# Matching a Greasy Patch Ringed by Charge

How can a small helical protein hold a surface that is oily in the middle and charged at its rim? The target is the UPF0033 domain-containing protein from a Bacillota bacterium. Its site offers greasy I9, P11, V12, I15 and L19, basic K16, R18 and K22, acidic E45, and the smaller C10, C38 and N42. A binder must cover the oily part without stranding charges.

Structures and rankings here are all computed; nobody has measured whether any of these designs binds.

Target sequence: MEMDFMGEICPVPSIKVRLLLKNLHAGEELKVLVDHSCAVGNIIEGLDKKAYQHVVNEVANGIWEVIIKEL

Starting binder sequence: SSEFRELFDEMKEVIERRFSDEELRREFESYFTTMEDLYEELDEELQEDVVEGMRAFFEYVRSLRDSERALEMLRASLRSMIRFLADVIEENR

Predicted complex (target, then binder):
Amino acid sequence: MEMDFMGEICPVPSIKVRLLLKNLHAGEELKVLVDHSCAVGNIIEGLDKKAYQHVVNEVANGIWEVIIKEL
Amino acid sequence: SSEFRELFDEMKEVIERRFSDEELRREFESYFTTMEDLYEELDEELQEDVVEGMRAFFEYVRSLRDSERALEMLRASLRSMIRFLADVIEENR
């Protein structure tokens, strides 16, 4: 599942990620694209680390990809 | 709910402490009142997600040392939240 959240600012992307994860099945990953650094940190802080693993990639200057998958 | 109201009161205190401007206080009070009205129309599960996301964001804003940057970020984010909540309510009609 891939989502483009470019132009969106905190805390909206984090809330949307929490909603999307409720429908994420085992083996699926959620990939989101953001262009605000506060959104990256906000998403990660709101993530249940007992249930999800994540990877952050800066795919271009000022653009981040956050990949979330069930543990 | 009392949890949203508590968060709301904390945000008001930060604004009052960092910005001694009556027009700014009125502006943000309007945002908070609008957000509370929209929040009350959400289902309980989404209400919990909204509170949690706003709490994390508020801690970030509180940590910003530059008051002008904190103000700009807070204003933009509250407006964006109002738009987001309004859209969610419309979609769920």
């Amino acid at each position: 599942m891939e989502m483009d959240f470019m132009g969106e600012i905190c805390p909206v992307p984090s809330i949307k990620v929490r909603l999307l994860l409720k429908n994420l099945h085992a083996g699926e990953e959620l990939k989101v694209l953001v262009d605000h650094s506060c959104a990256v940190g906000n998403i990660i802080e709101g993530l249940d680390k007992k249930a999800y693993q994540h990877v952050v990639n800066e795919v271009a200057n000022g653009i981040w990809e956050v990949i979330i998958k069930e543990l | 709910s009392s949890e949203f109201r508590e968060l709301f009161d904390e945000m008001k205190e930060v604004i009052e402490r960092r910005f001694s401007d009556e027009e700014l206080r009125r502006e943000f009070e309007s945002y908070f009142t609008t957000m509370e009205d929209l929040y009350e129309e959400l289902d309980e599960e989404l209400q919990e997600d909204v509170v949690e996301g706003m709490r994390a964001f508020f801690e970030y804003v509180r940590s910003l040392r530059d008051s002008e940057r904190a103000l700009e970020m807070l204003r933009a984010s509250l407006r964006s939240m109002i738009r987001f909540l309004a859209d969610v309510i419309e979609e769920n009609r």

The binder uses two helices. On helix 3, E45 and D49 form salt bridges with the target's K22, and D49 also pairs with R18. E52 lies against R18, L46 against L19, M54 against P11, F57 against C10 and P11, and Y60 against C38. On helix 4, the S77 side chain hydrogen-bonds to the backbone of C10, S80 touches I9, M81 covers P11, V12 and I15, and F84 covers V12, I15 and K16.

## 1. M81→I

Problem: The starting design is the best design so far. On binder helix 4, can a branched, greasy side chain stand in for a flexible one in the replacement M81→I?

Solution: This candidate ranks lower, so M81 stays. M81 touches the target's P11, V12 and I15, while I81 keeps only P11. A new hydrogen bond from the binder's G53 backbone to N42 does not make up the difference. Isoleucine's shorter reach is a likely reason.

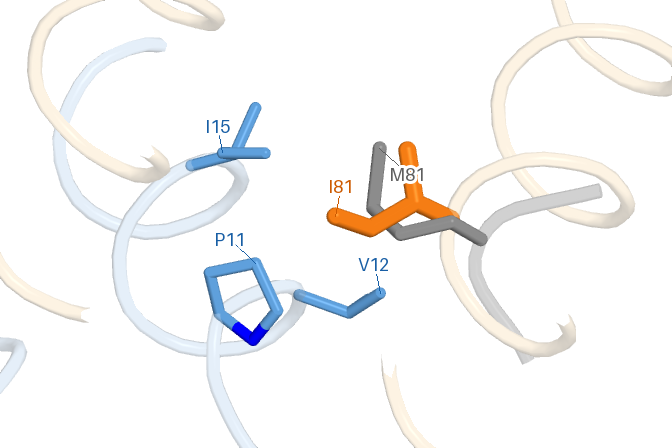
Close-up of M81→I with the target's P11, V12 and I15; the old side chain is gray, the new one orange and the target's residues blue. Dashes in these pictures mark polar contacts in a single prediction; the description keeps to bonds found in a majority of the models.

## 2. F57→Y

Problem: On binder helix 3, what does adding a hydroxyl to an aromatic ring do, as in F57→Y?

Solution: The candidate ranks about level with the best design so far, and F57 is kept. Both rings rest against the target's C10 and P11. The shared aromatic ring probably matters more here than the added hydroxyl.

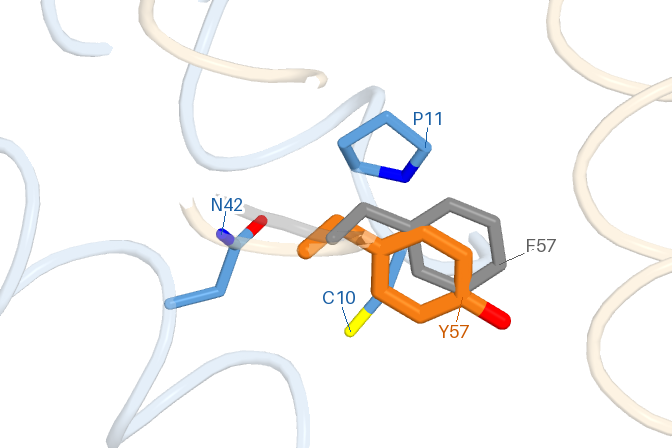
Close-up of F57→Y with the target's C10, P11 and N42.

## 3. E59→R

Problem: Further along helix 3, the replacement E59→R reverses a charge. Does the sign matter at this position?

Solution: It ranks higher and becomes the best design so far. The binder's E59 has no steady partner on the target, whereas R59 forms a salt bridge with the target's E45. The inference is simple: two acids repel, and a base beside an acid attracts.

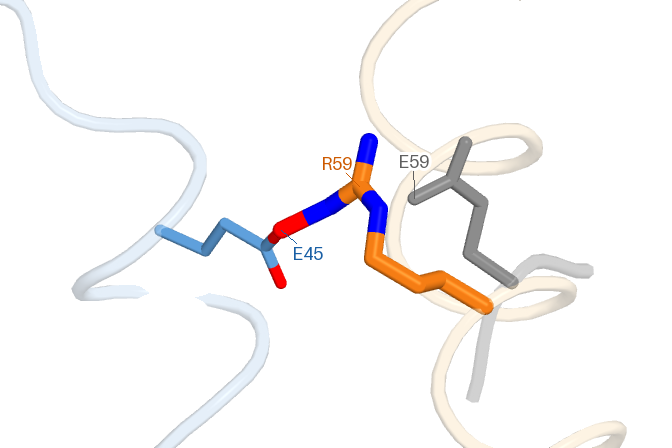
Close-up of E59→R with the target's E45.

## 4. D49→P

Problem: With R59 now in place, what follows from putting a proline in the middle of helix 3, D49→P?

Solution: Down it goes: the candidate ranks lower, and D49 remains. D49's salt bridges with the target's R18 and K22 disappear, although P49 still touches R18, L19 and K22. The binder's E45 also swaps its side-chain salt bridge with K22 for a backbone hydrogen bond. Proline suits the middle of a helix poorly, which may be what disturbs this stretch.

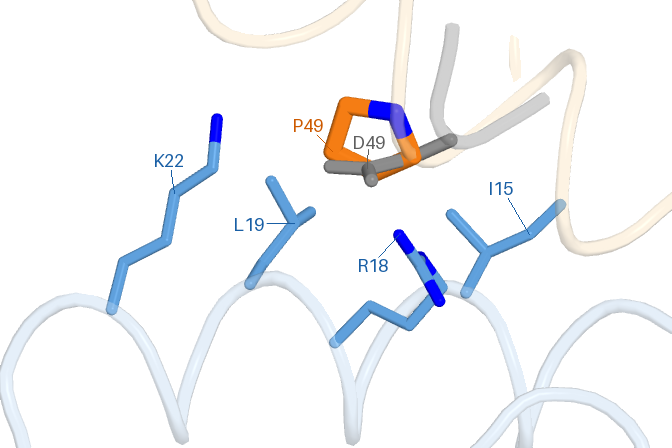
Close-up of D49→P with the target's I15, R18, L19 and K22.

## 5. R59→K + F84→R

Problem: Two replacements arrive together, R59→K on helix 3 and F84→R on helix 4. One keeps its positive charge; the other trades an aromatic ring for a new one. How does the pair fare?

Solution: The pair ranks far lower and is dropped. R59 had its salt bridge with the target's E45, and F84 lay over V12, I15 and K16; the model places neither new side chain dependably. An added positive charge near the target's K16 is a plausible problem, but the pair cannot show how much each replacement contributes.

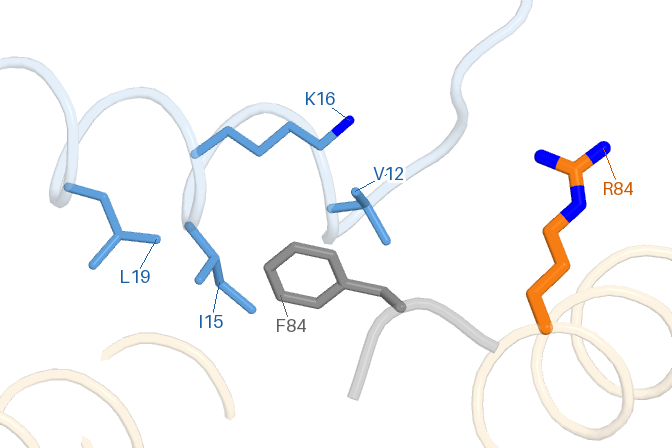
Close-up of F84→R, laid onto the earlier design's pose, with the target's V12, I15, K16 and L19.

## 6. M81→E

Problem: Position 81 on helix 4 comes up again. Can it carry an acid, M81→E?

Solution: No, by this prediction: the candidate ranks far lower, and M81 stays. The methionine's broad contact with the target's P11, V12 and I15 shrinks to a faint touch. Elsewhere the binder's R59 lies against E45 and M73 reaches C38, without rescuing the ranking. A charged group probably pays a price for facing such a greasy surface.

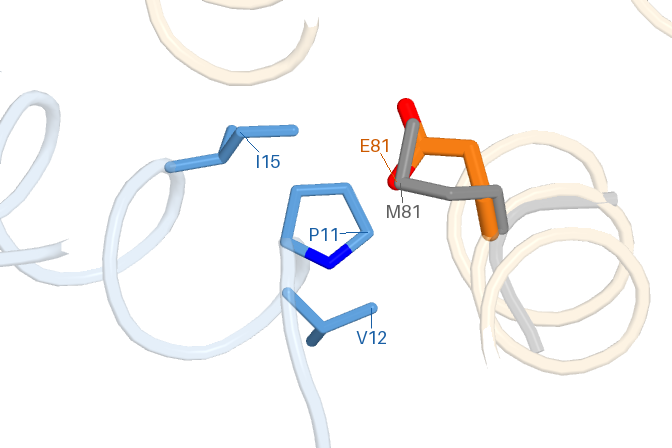
Close-up of M81→E with the target's P11, V12 and I15.

## 7. S77→R

Problem: S77, on helix 4, is one of the binder's smaller side chains. What if it becomes long and charged, S77→R?

Solution: The ranking falls far below the best design so far, which keeps its serine. S77's side chain hydrogen-bonds to the backbone of the target's C10; R77 has no dependable modelled position. Arginine's much greater size is a likely obstacle.

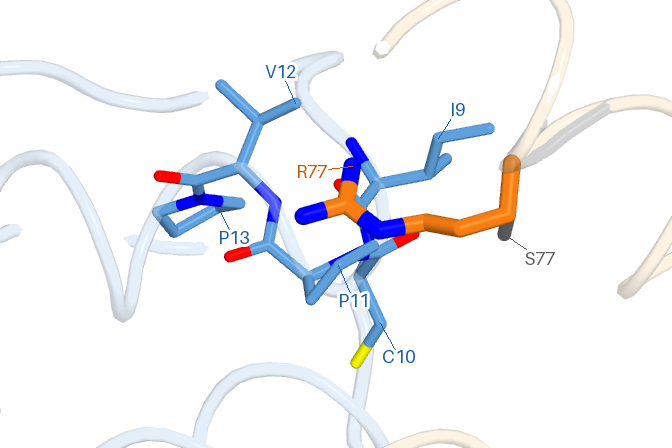
Close-up of S77→R, laid onto the earlier design's pose, with the target's I9, C10, P11, V12 and P13.

## 8. D49→W + A56→I

Problem: Two helix 3 positions change at once, D49→W and A56→I. Both new side chains are larger and greasier. Is that a gain or a burden?

Solution: Together they rank higher, and both are carried forward. D49's salt bridges with the target's R18 and K22 give way to W49 lying across R18, L19 and K22. A56 touched only the target's E45; I56 touches N42 as well. The binder's E52 gains a salt bridge with R18, while F57 loses P11 and S80 loses I9. Extra contact area may explain the gain, but the two replacements share the credit.

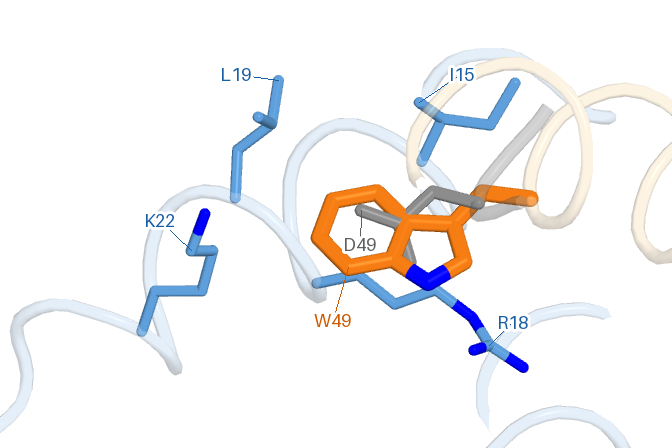
Close-up of D49→W with the target's I15, R18, L19 and K22.

## 9. F84→K

Problem: Here position 84 on helix 4 changes alone. Can a lysine do the phenylalanine's work, F84→K?

Solution: This candidate ranks far lower, so F84 stays. The ring covers the target's V12, I15 and K16, but the model finds no reliable place for K84. Lysine gives up the aromatic surface and brings a positive charge towards the target's own K16, a probable source of repulsion.

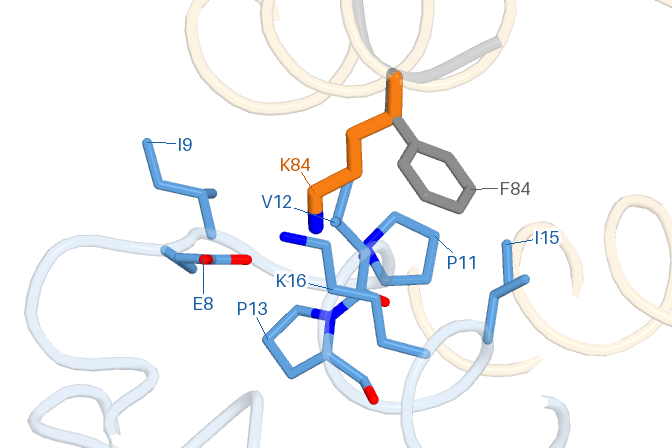
Close-up of F84→K, laid onto the earlier design's pose, with the target's E8, I9, P11, V12, P13, I15 and K16.

## 10. F57→H

Problem: Back on helix 3, will a smaller, more polar ring serve at position 57, F57→H?

Solution: Little changes: the candidate ranks about level, and F57 is retained. F57 now touches the target's C10 and C38; H57 touches C10 and P11, and the binder's S80 regains I9. As with tyrosine, an aromatic ring is preserved, which may be why the replacement is tolerated.

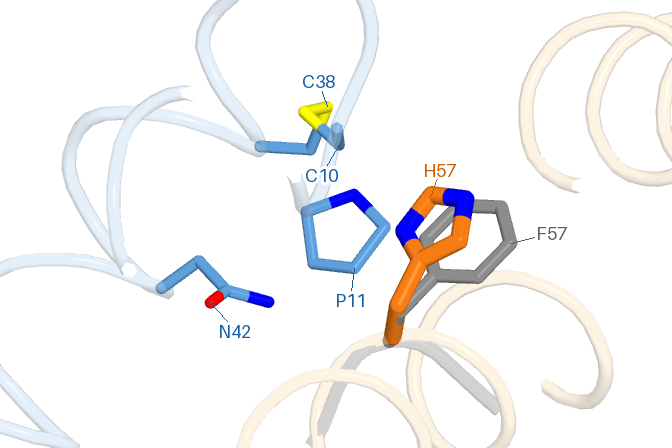
Close-up of F57→H with the target's C10, P11, C38 and N42.

## 11. R59→H + F84→P

Problem: Another pair spans both helices, R59→H on helix 3 and F84→P on helix 4. Can the interface absorb both?

Solution: It ranks far lower, and neither replacement is kept. The salt bridge between the binder's R59 and the target's E45 is gone, as is F84's cover over V12, I15 and K16. Neither H59 nor P84 settles in the model. Proline lacks the aromatic surface of phenylalanine, a likely part of the trouble, though the pair leaves the shares unresolved.

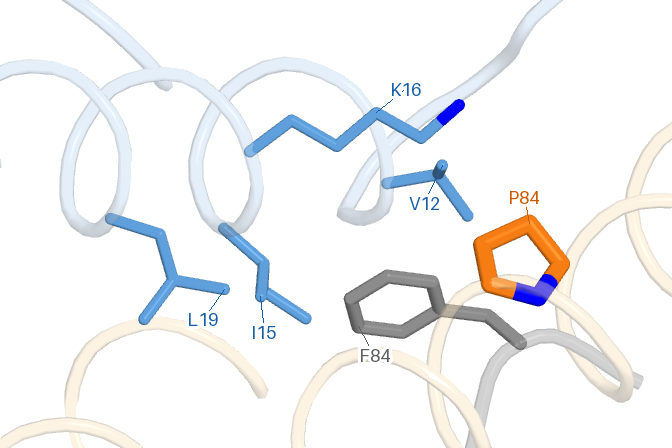
Close-up of F84→P with the target's V12, I15, K16 and L19.

## 12. F84→W

Problem: If an aromatic ring is useful at position 84 on helix 4, is a bigger one better, F84→W?

Solution: Far from it; the candidate ranks far lower, and the phenylalanine stays. W84 touches the same target residues, V12, I15 and K16. The losses lie on helix 3: W49 leaves K22, E52 loses its salt bridge with R18, and G53's backbone loses its hydrogen bond to N42. Tryptophan's extra bulk may push the neighbouring contacts out of place.

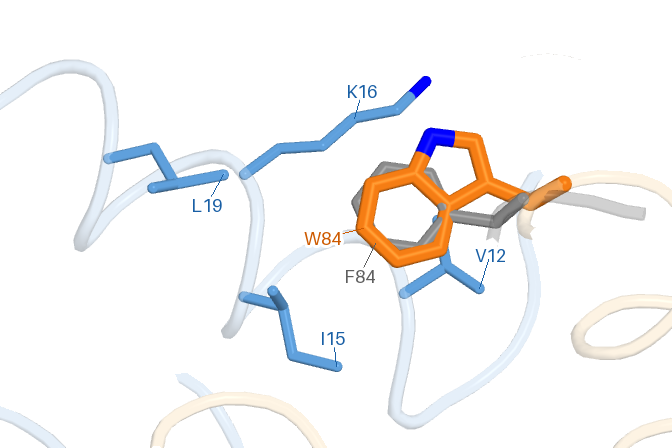
Close-up of F84→W with the target's V12, I15, K16 and L19.

## 13. S77→L

Problem: Position 77 on helix 4 is tried with a greasy side chain, S77→L. Does removing the charge seen in arginine make a larger group acceptable?

Solution: It still ranks far lower, and S77 holds its place. The side-chain hydrogen bond to the backbone of the target's C10 gives way to contact with P11. On helix 3, I56 lets go of N42 and E45, and G53's backbone hydrogen bond to N42 is lost. Leucine, like arginine, is much larger than serine, so size is again a reasonable suspect.

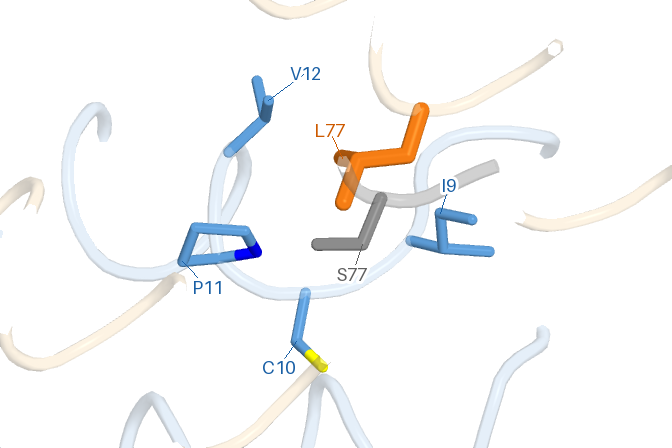
Close-up of S77→L with the target's I9, C10, P11 and V12.

## 14. G53→R

Problem: G53, on helix 3, has no side chain at all. What does a long, basic one do there, G53→R?

Solution: The candidate ranks far lower, leaving G53 in the best design so far. The glycine's backbone hydrogen-bonds to the target's N42, a contact that is lost, and R53 has no trustworthy modelled position. Next to it, the binder's E52 pairs with the target's basic R18, so a positive charge here is probably unwelcome.

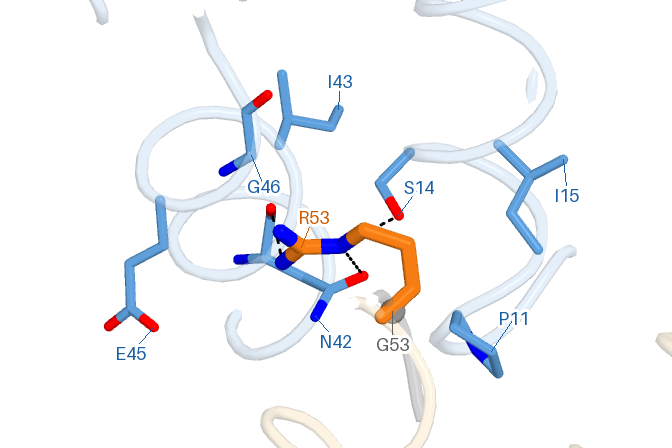
Close-up of G53→R with the target's P11, S14, I15, N42, I43, E45 and G46.

## 15. Y60→I

Problem: Near the end of the helix 3 contacts, can a greasy side chain without a ring replace tyrosine, Y60→I?

Solution: The prediction is again far lower, and Y60 is kept. Yet both side chains touch the target's C38, and the binder's F57 even gains P11. The contacts do not explain the drop; losing the aromatic ring is only a possible cause.

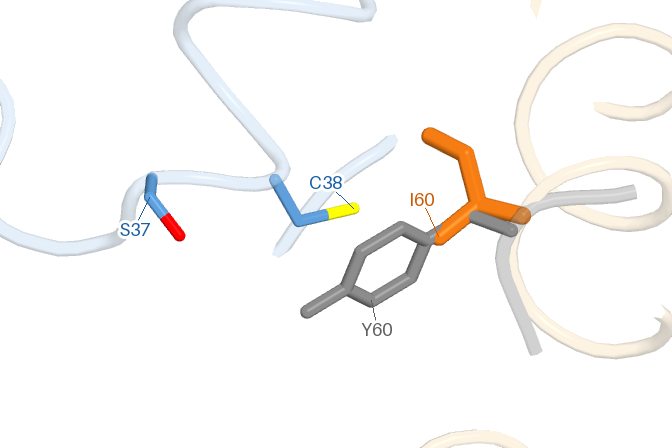
Close-up of Y60→I with the target's S37 and C38.

## 16. A76→L + F84→W

Problem: Two helix 4 positions grow together, A76→L and F84→W. Might a larger partner at 76 change how tryptophan fares?

Solution: This candidate also ranks far lower, so both original residues stay. L76 grazes the target's I9 just as A76 does, and W84 keeps V12, I15 and K16. F57 exchanges C38 for P11. These contacts give no clear reason. F84→W alone also ranks far lower, so A76→L at least offers no rescue.

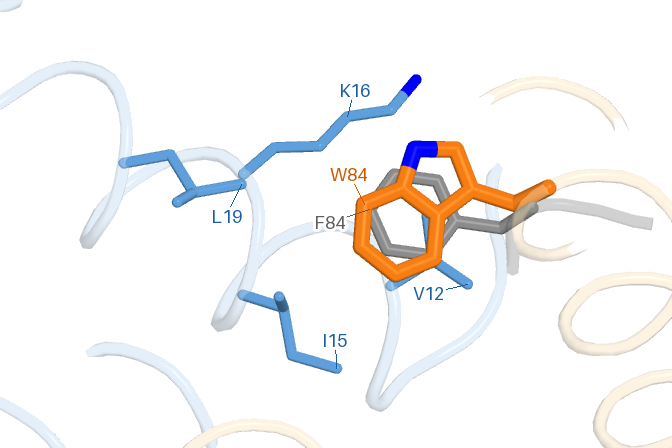
Close-up of F84→W, from the pair with A76→L, with the target's V12, I15, K16 and L19.

## 17. G53→E

Problem: Position 53 on helix 3 now receives an acid in place of glycine, G53→E. Does the opposite charge to arginine alter the result?

Solution: It does: the candidate ranks higher and becomes the best design so far. G53's backbone hydrogen bond to the target's N42 is lost, but E53 touches S14, I15 and R18 and forms a salt bridge with R18. F57 trades C38 for P11, and A76 now reaches I9. The attraction between acid and base is the likely benefit.

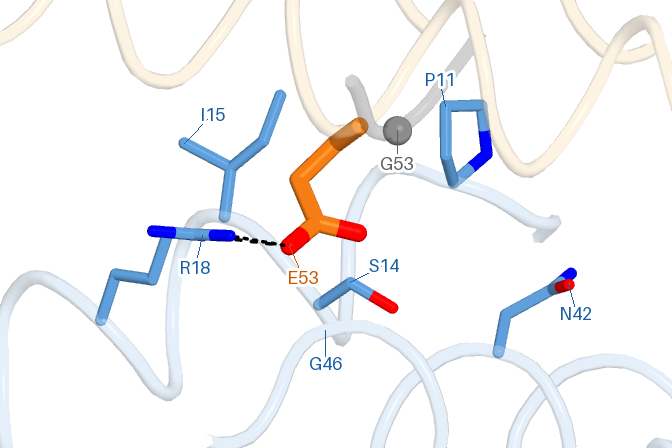
Close-up of G53→E with the target's P11, S14, I15, R18, N42 and G46.

## 18. E53→L

Problem: Is it E53's charge that counts, or would a greasy side chain of broadly similar size do, E53→L?

Solution: The leucine ranks far lower, and E53 stays. The glutamate's contacts with the target's S14 and I15, and its salt bridge with R18, have no dependable replacement, since L53 does not settle in the model. Leucine cannot pair with a basic residue, which fits the result.

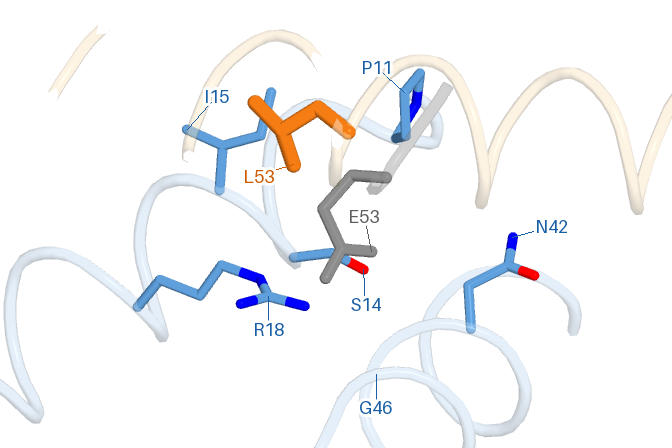
Close-up of E53→L, laid onto the earlier design's pose, with the target's P11, S14, I15, R18, N42 and G46.

## The design that emerges

The overall best is the candidate from trial 17. It carries D49→W, G53→E, A56→I and E59→R, and is predicted to rank far higher than the starting design.

Final binder sequence: SSEFRELFDEMKEVIERRFSDEELRREFESYFTTMEDLYEELDEELQEWVVEEMRIFFRYVRSLRDSERALEMLRASLRSMIRFLADVIEENR

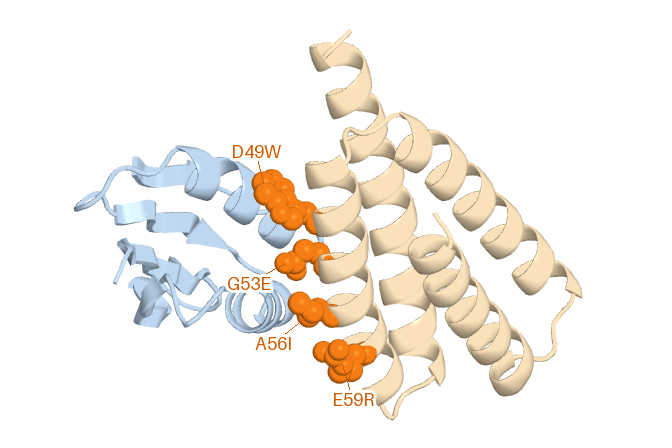
The whole final complex, with the target pale blue, the binder pale orange and the side chains that differ from the start shown as orange spheres.

## What does this target want from a binder?

The predictions favor a greasy core on helix 4. Position 84 wants phenylalanine: lysine and tryptophan each rank far lower alone, as do arginine and proline in pairs with changes at 59. Position 81 wants methionine's long, uncharged reach over P11, V12 and I15; isoleucine ranks lower and glutamate far lower. Position 77 wants small serine, which hydrogen-bonds to the backbone of C10; arginine and leucine both fail there in the predictions.

Helix 3 wants charges matched to the target's. Acids suit R18 and K22: E53 and E52 pair with R18, and the binder's E45 with K22, though E45 and E52 were never varied. At 53, arginine and leucine are best avoided. A base at 59 suits the target's E45; lysine and histidine there were tried only alongside changes at 84, so their own effects remain open.

Aromatic rings also help on this helix. Position 57 accepts phenylalanine, tyrosine or histidine about equally, while tyrosine at 60 is favored over isoleucine, for reasons the contacts leave unclear. W49 and I56 are favored as a pair, with their separate shares unknown, and proline at 49 is best avoided.